Client: A lone cysteine sits in a helix at this site on the target, an antitoxin from unclassified Candidatus Altiarchaeales, possibly just one domain of it.

The target sequence is MTTASHYVFMDLEEMIKNGKYSKLHEISEKYSDRYNEDNELQTICDKIINSLATENQQELENIKKDLQQLINTRKMQTGGGSRLWFEDRR

The starting nanobody is QVQLQESGGGLVQAGGSLRLSCAASGTSLSIRALGWYRQAPGKQREWVAGIIGSTVTLYADFVKGRFTISRDNAKNTVFLQMNSLKPEDTAVYYCNRLELIFRPKEGPWGKGTQVTVSS

Co-folded model of the target and the binder:
Amino acid sequence: MTTASHYVFMDLEEMIKNGKYSKLHEISEKYSDRYNEDNELQTICDKIINSLATENQQELENIKKDLQQLINTRKMQTGGGSRLWFEDRR
Amino acid sequence: QVQLQESGGGLVQAGGSLRLSCAASGTSLSIRALGWYRQAPGKQREWVAGIIGSTVTLYADFVKGRFTISRDNAKNTVFLQMNSLKPEDTAVYYCNRLELIFRPKEGPWGKGTQVTVSS
């Protein structure tokens, strides 16, 4: 199973930290080809939209914690997520 | 069953204005996020604007300052006010749910509403 890299969750976290929700469109475009089988990405995006729609600031704080966990988990699942082993071909 | 219907298109001269409507029909009363999209002949469909809840609005770079998205919750309708129209805005305009940030598949699309801007 190929998972999306942790980078999408980093971009989402940065968006929320900065309160720049116009970035949601850019993130959606950037990662549009990766999501048909990424339930965690779909779930966290749905939570973000619901929290924005209800103006629930506490939920946005909880989502930032969830994103950090997703980032860490995705790095561990991909053997650290390092591009060095992929790019350091001998 | 909820359906979204676009209306308000037409023929206008460059510099003119149009107001598009996206009305929900059926039994559903509330849709949390909606987007406007457009497709010109020979081009891929592209996102134009979105609204999340009542206050979070988003715009593609090419439309900043000319278009305004808004919603009337009492009428269950979302509007796209388009000002300073240019011939390159000519397209069929569609609304759809903004259910996912990412768009891996076609959702159901309506017939859309034609906007034609003459020079």

How does it sit there?

Consultant: Its CDR3 loop lies against that cysteine, Cys45, and the target's Ser28 and Tyr35, while CDR1 and CDR2 meet target Ala53. Numbering runs sequentially along each chain, without an antibody scheme. All structures and binding effects here are computed predictions, not laboratory measurements.

Client: What about isoleucine in place of Leu98 and phenylalanine in place of Ile101, both in CDR3? Leu98 grazes target Ile49; Ile101 contacts target Leu24, Ser28 and Ile49.

Consultant: The pair is predicted to be helpful and becomes the parent sequence, which later changes build on. The pose shifts: Phe101 lies against target Ser28, Ser32, Tyr35, Leu41 and Cys45, and binder Ser54 replaces Thr55 in hydrogen bonding to target Glu55. Ile98 makes no lasting contact. The ring plausibly fills a hydrophobic patch, though neither change is isolated.

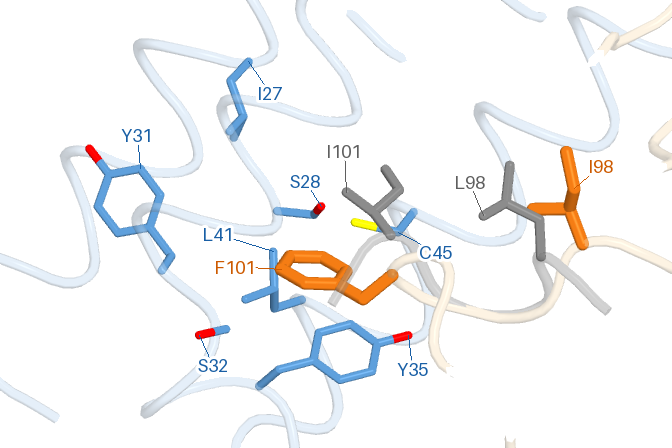
Phe101 and Ile98 near target Tyr35, Leu41 and Cys45, with old side chains gray, new ones orange and target residues blue. Dashes in these pictures mark polar contacts in a single prediction; a bond that most other predictions lack is treated as absent in the text.

Client: And arginine in place of Leu58, with tyrosine in place of Leu100? Leu58, in CDR2, touches target Ser22; Leu100, in CDR3, touches target Tyr35, Gln42, Cys45 and Asp46.

Consultant: This variant is predicted to be very harmful. No reliable binding arrangement emerges, so contacts cannot say whether the charge or the bulk is responsible.

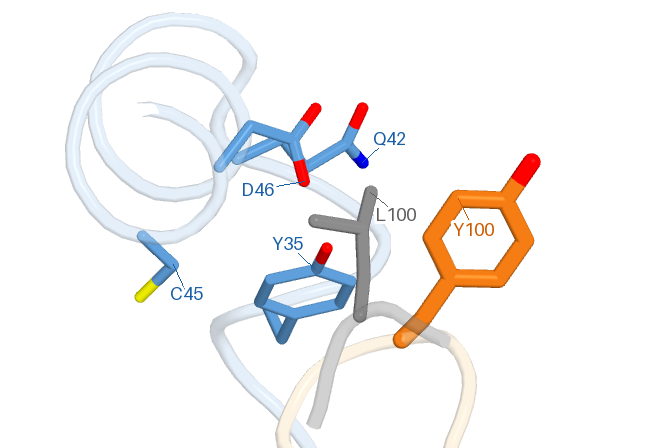
Tyrosine in place of Leu100, near target Tyr35, Gln42, Cys45 and Asp46.

Client: Suppose we put histidine in place of Leu100 and isoleucine in place of Val56, a CDR2 residue resting on target Tyr21?

Consultant: That is predicted to be harmless, with no real gain, so the parent sequence stays. Ile56 adds target Leu52, while His100 keeps only target Tyr35. Gains and losses may cancel.

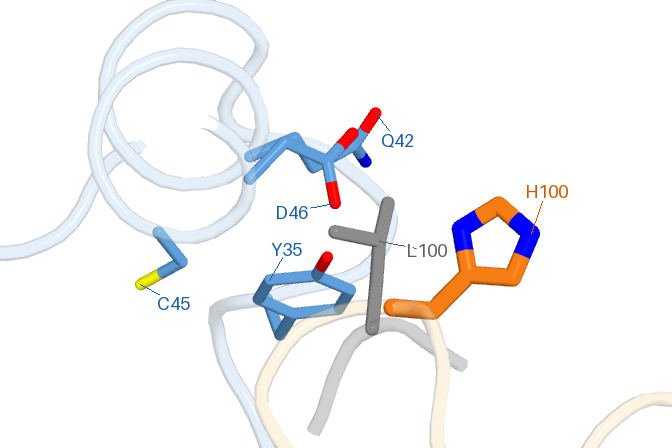
Histidine in place of Leu100, near target Tyr35, Gln42, Cys45 and Asp46.

Client: How about methionine in place of Ile52, which sits in CDR2 against target Leu52 and Ala53?

Consultant: On its own, the change is predicted to be harmful. Met52 keeps target Leu52 but trades Ala53 for Ile49. A compact, branched side chain probably fits better than a long, flexible one.

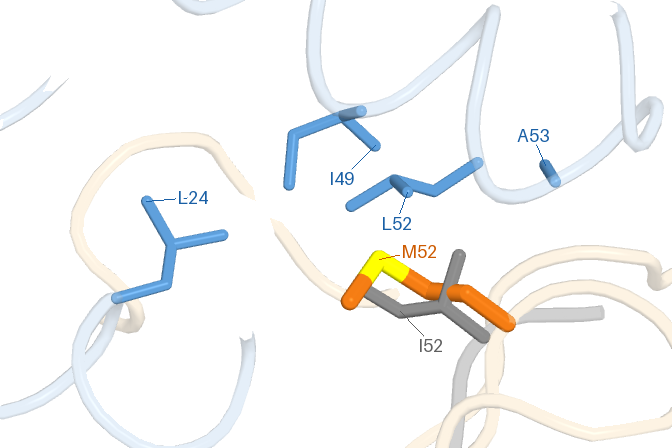
Methionine in place of Ile52, near target Ile49, Leu52 and Ala53.

Client: What of glutamine in place of Glu99 and glycine in place of Leu100? In CDR3, Glu99 brushes target Ile49, and Leu100 still spans target Tyr35, Gln42, Cys45 and Asp46.

Consultant: Together they are predicted to be helpful, and both enter the parent sequence. The Gly100 backbone hydrogen bonds to target Asp46, which Gln99 lightly touches. Glycine may let the loop approach, and glutamine removes a negative charge near that aspartate; either could matter.

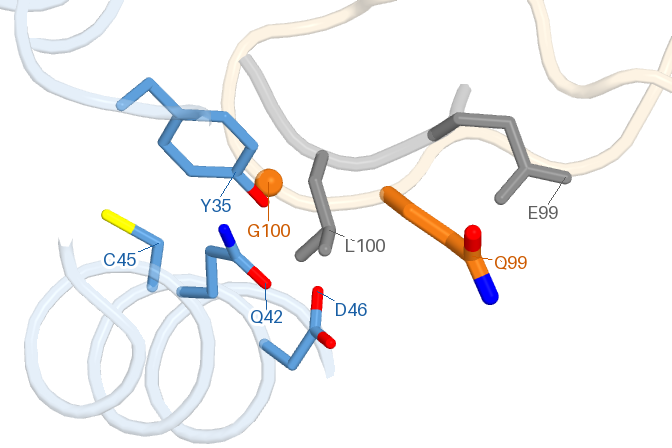
Gly100 and Gln99, with target Tyr35, Gln42, Cys45 and Asp46.

Client: Consider asparagine in place of Arg32 and leucine in place of Phe101. Arg32, in CDR1, hydrogen bonds to the target's Ala53 backbone and forms a salt bridge with its Glu55. Phe101 covers target Ser28, Tyr31, Ser32, Tyr35, Leu41 and Cys45.

Consultant: The combination is predicted to be strongly harmful. Asn32 still touches Ala53 but loses both polar links. Leu101 gains a backbone hydrogen bond to Ser28 yet gives up Tyr31, Ser32 and Leu41. Both replacements seem to lack reach.

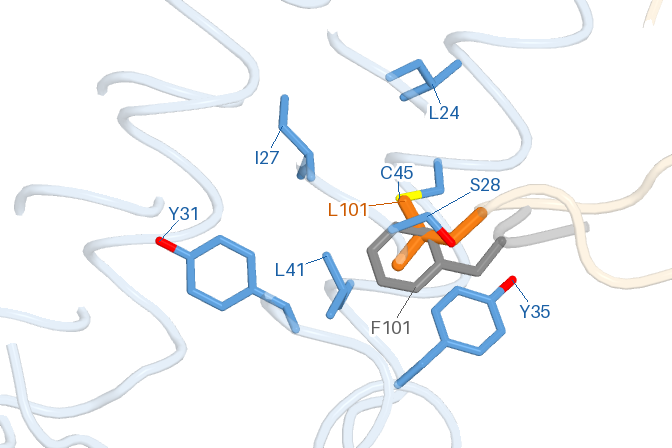
Leucine in place of Phe101, near target Ser28, Tyr31, Tyr35, Leu41 and Cys45.

Client: And histidine in place of Gly100, whose backbone binds target Asp46, plus isoleucine in place of Phe101 on the patch around target Tyr35?

Consultant: This is predicted to be harmful. His100 hydrogen bonds to target Tyr35 and Asp46, but Ile101 turns toward target Leu24 and Ile49, and binder Phe102 moves onto Leu41 and Cys45. The new bonds apparently do not repay the rearranged packing.

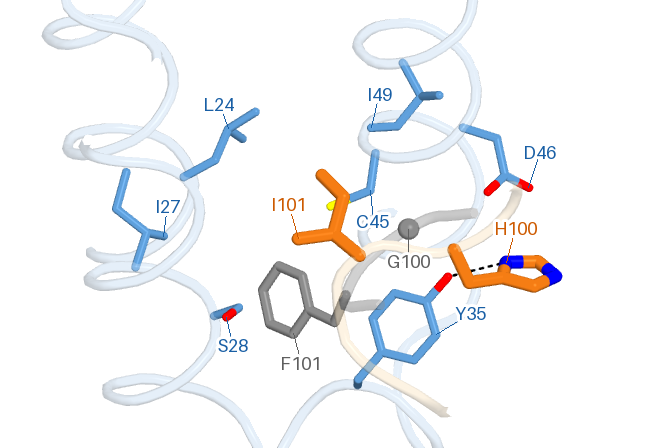
Ile101 and His100, near target Leu24, Tyr35, Cys45, Asp46 and Ile49.

Client: What about proline in place of Ile52, against target Leu52 and Ala53, with serine in place of Gly100, beside target Asp46?

Consultant: These are predicted to be very harmful, leaving no trustworthy pose. Proline could distort CDR2 and serine could restrict CDR3, but there are no contacts to judge by.

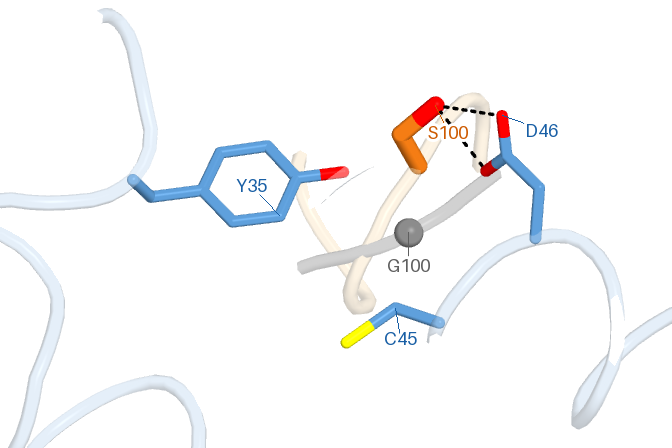
Serine in place of Gly100, near target Tyr35, Cys45 and Asp46.

Client: Take proline in place of Ala33 and aspartate in place of Ser54. Ala33, in CDR1, skims target Ile49 and Ala53; Ser54, in CDR2, hydrogen bonds to target Glu55 through backbone and side chain.

Consultant: The pair is predicted to be severely harmful. Pro33 rests on Ile49, but Asp54 puts a negative charge beside Glu55, and binder Arg32 loses hold of Ala53 and Glu55. Repulsion is a likely contributor, though proline may also disturb its neighbor.

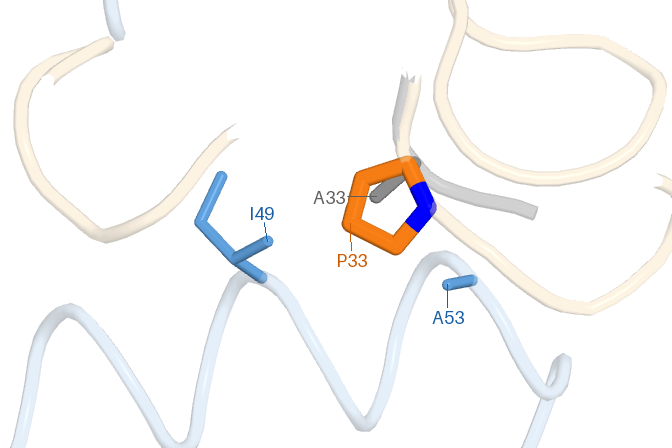
Proline in place of Ala33, near target Ile49 and Ala53.

Client: How does arginine in place of Leu58, at target Ser22, fare with tyrosine in place of Phe101, at target Tyr35, Leu41 and Cys45?

Consultant: It is predicted to be very harmful, with no dependable pose. Burying a hydroxyl in that patch could be costly, but Arg58 also features in an earlier variant with this outcome.

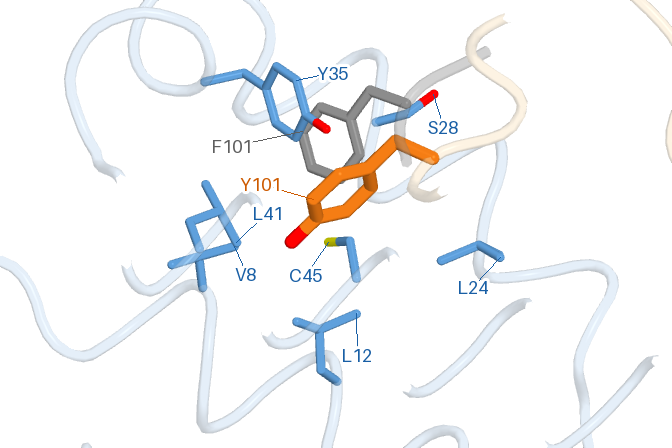
Tyrosine in place of Phe101, overlaid on the parent sequence's pose near target Tyr35, Leu41 and Cys45.

Client: And tyrosine in place of Phe101 with aspartate in place of Gly53? That CDR2 glycine lightly contacts target Leu52, Ala53 and Glu55.

Consultant: This variant too is predicted to be very harmful, and its placement is uncertain. Aspartate might be repelled by Glu55, so tyrosine's own effect remains unresolved.

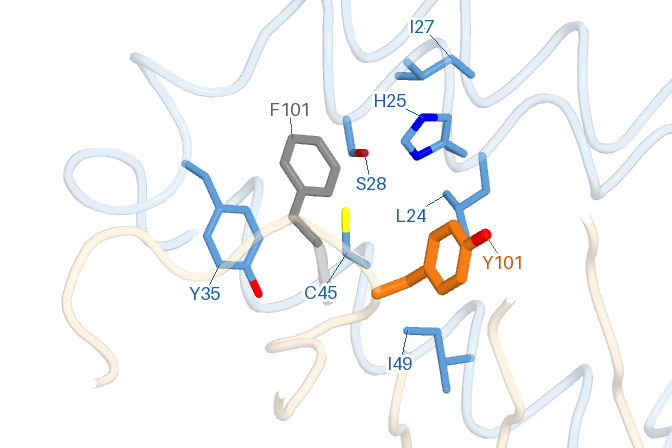
Tyrosine in place of Phe101, near target Leu24, Ser28, Tyr35 and Cys45.

Client: What if aspartate in place of Gly53 comes with alanine in place of Gln99, which grazes target Asp46 and Ile49?

Consultant: Again no credible pose forms, and the variant is predicted to be very harmful. Suspicion falls on the recurring Asp53, although it never appears alone.

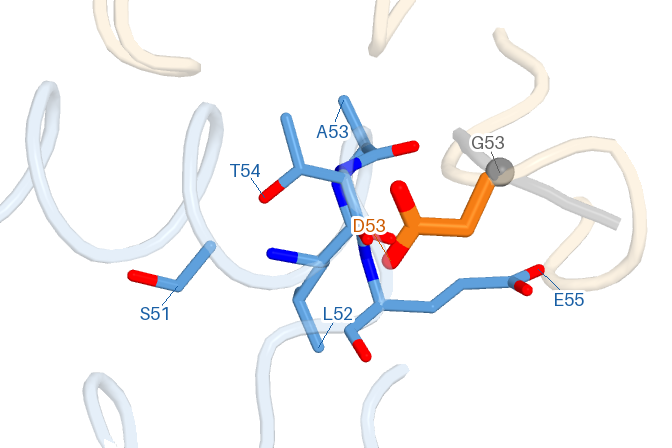
Aspartate in place of Gly53, overlaid on the parent sequence's pose near target Leu52, Ala53 and Glu55.

Client: Consider tyrosine in place of Leu58, at target Ser22, and valine in place of Phe101, which stretches from target Ser28 to Leu41.

Consultant: They are predicted to be strongly harmful. Tyr58 adds target Leu24 and His25, but Val101 keeps only Tyr35 and Cys45. The pose shifts, and binder Arg32 trades its bonds to target Ala53 and Glu55 for one to Asn50. Valine probably underfills the patch.

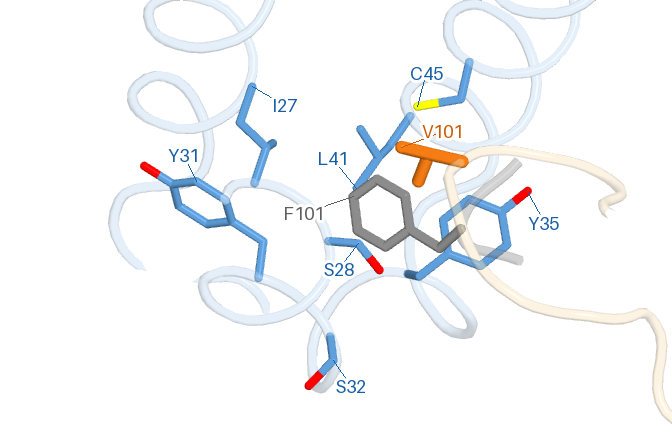
Valine in place of Phe101, near target Ser28, Tyr31, Tyr35, Leu41 and Cys45.

Client: What about asparagine in place of Tyr59, a CDR2 residue just brushing target His25?

Consultant: That is predicted to be harmless but no better, and is not kept. Asn59 brushes His25 too. Despite small contact gains elsewhere, this side chain seems peripheral.

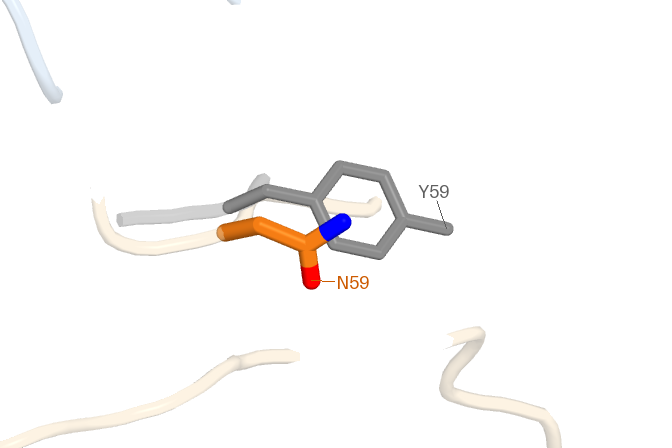
Asparagine in place of Tyr59, with no target residue close enough to draw.

Client: And tyrosine in place of Arg32, which binds target Ala53 and Glu55, with isoleucine in place of Phe101 at the Tyr35 patch?

Consultant: The result is predicted to be very harmful. Tyr32 hardly reaches Ala53 and cannot form the salt bridge, while Ile101 retains only target Ser28, Tyr35 and Cys45. Both ends of the interface appear to loosen.

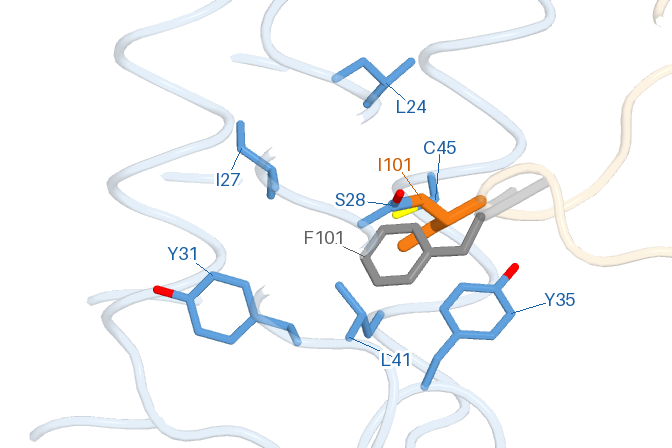
Isoleucine in place of Phe101, near target Ser28, Tyr31, Tyr35, Leu41 and Cys45.

Client: How about tryptophan in place of Gly53, next to target Leu52, Ala53 and Glu55?

Consultant: By itself it is predicted to be severely harmful. Trp53 presses on Ala53 and Glu55, but binder Arg32 and Ser54 lose their bonds to Glu55, and binder Asp61 nears the like-charged target Glu29. The bulk probably crowds out the polar contacts.

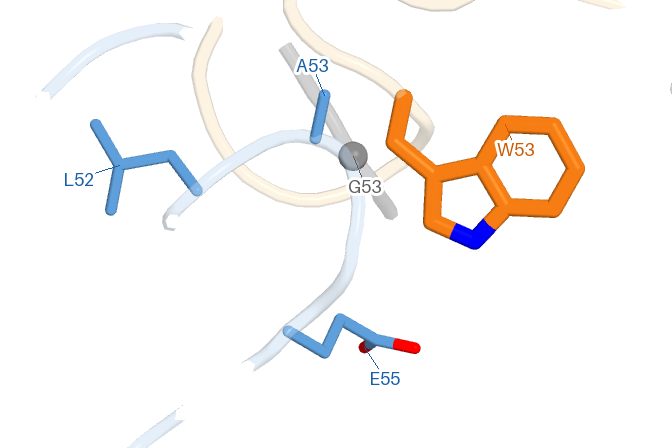
Tryptophan in place of Gly53, near target Leu52, Ala53 and Glu55.

Client: What of leucine in place of Phe102, which lies in CDR3 against target Leu24, His25 and Ser28?

Consultant: This change is predicted to be helpful and joins the parent sequence. Leu102 touches only His25, but the binder's Gly100 backbone gains a hydrogen bond to target Tyr35, and its Arg103 bonds to the side chain of target Ser32 instead of the backbone. A smaller residue may let the loop settle.

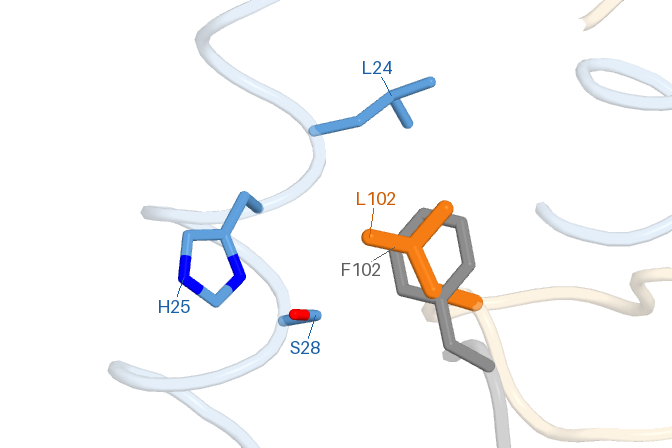
Leucine in place of Phe102, near target Leu24, His25 and Ser28.

Client: And proline in place of Gly100, now bonded to target Tyr35 and Asp46, with leucine in place of Phe101, whose patch now includes target Ile27?

Consultant: The pair is predicted to be very harmful. Proline has no backbone hydrogen to donate, and both bonds disappear. The pose shifts, Leu101 touches just target Leu24, Ser28 and Cys45, and binder Arg103 leaves target Ser32 and Tyr35. Either change could unseat the loop.

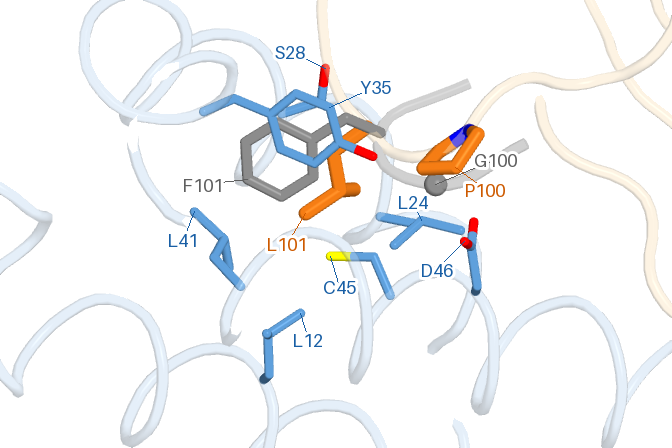
Leu101 and Pro100, near target Leu24, Ser28, Tyr35, Cys45 and Asp46.

Client: Which design comes out best?

Consultant: The one carrying Ile98, Gln99, Gly100, Phe101 and Leu102. It is predicted to bind far better than the start, with a confidently modelled interface.

Its sequence is QVQLQESGGGLVQAGGSLRLSCAASGTSLSIRALGWYRQAPGKQREWVAGIIGSTVTLYADFVKGRFTISRDNAKNTVFLQMNSLKPEDTAVYYCNRIQGFLRPKEGPWGKGTQVTVSS

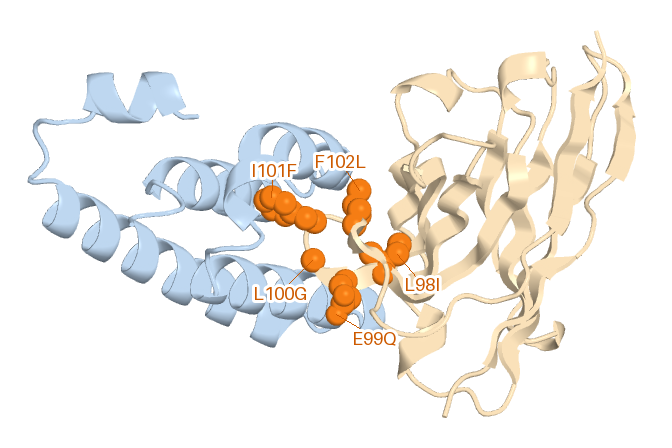
The final complex, target pale blue and binder pale orange, with side chains that differ from the start as orange spheres.

Client: So what does this target want from a binder?

Consultant: The predictions favor phenylalanine at binder position 101, covering the patch around target Tyr35, Leu41 and Cys45. Every variant replacing it fares worse, though always alongside another change. Beside it they favor Gly100, with its backbone bonded to target Tyr35 and Asp46, neutral Gln99, leucine over phenylalanine at 102, and Arg103 reaching target Ser32 and Asn36.

At the other end, they favor branched Ile52 on target Leu52 and Ala53, tiny Gly53, and Ser54 hydrogen bonding to target Glu55. Binder Arg32 seems worth keeping, though in the final model it only rests against Ala53. Binder Trp47, Val56 and Leu58 supply hydrophobic contact along the helix bearing target Tyr21 and His25.

The predictions argue against bulk at binder position 53 and methionine at 52. Less certainly, since these come in pairs, they disfavor acidic residues facing target Glu55, arginine at 58, prolines in the contact loops, and smaller side chains or tyrosine at 101.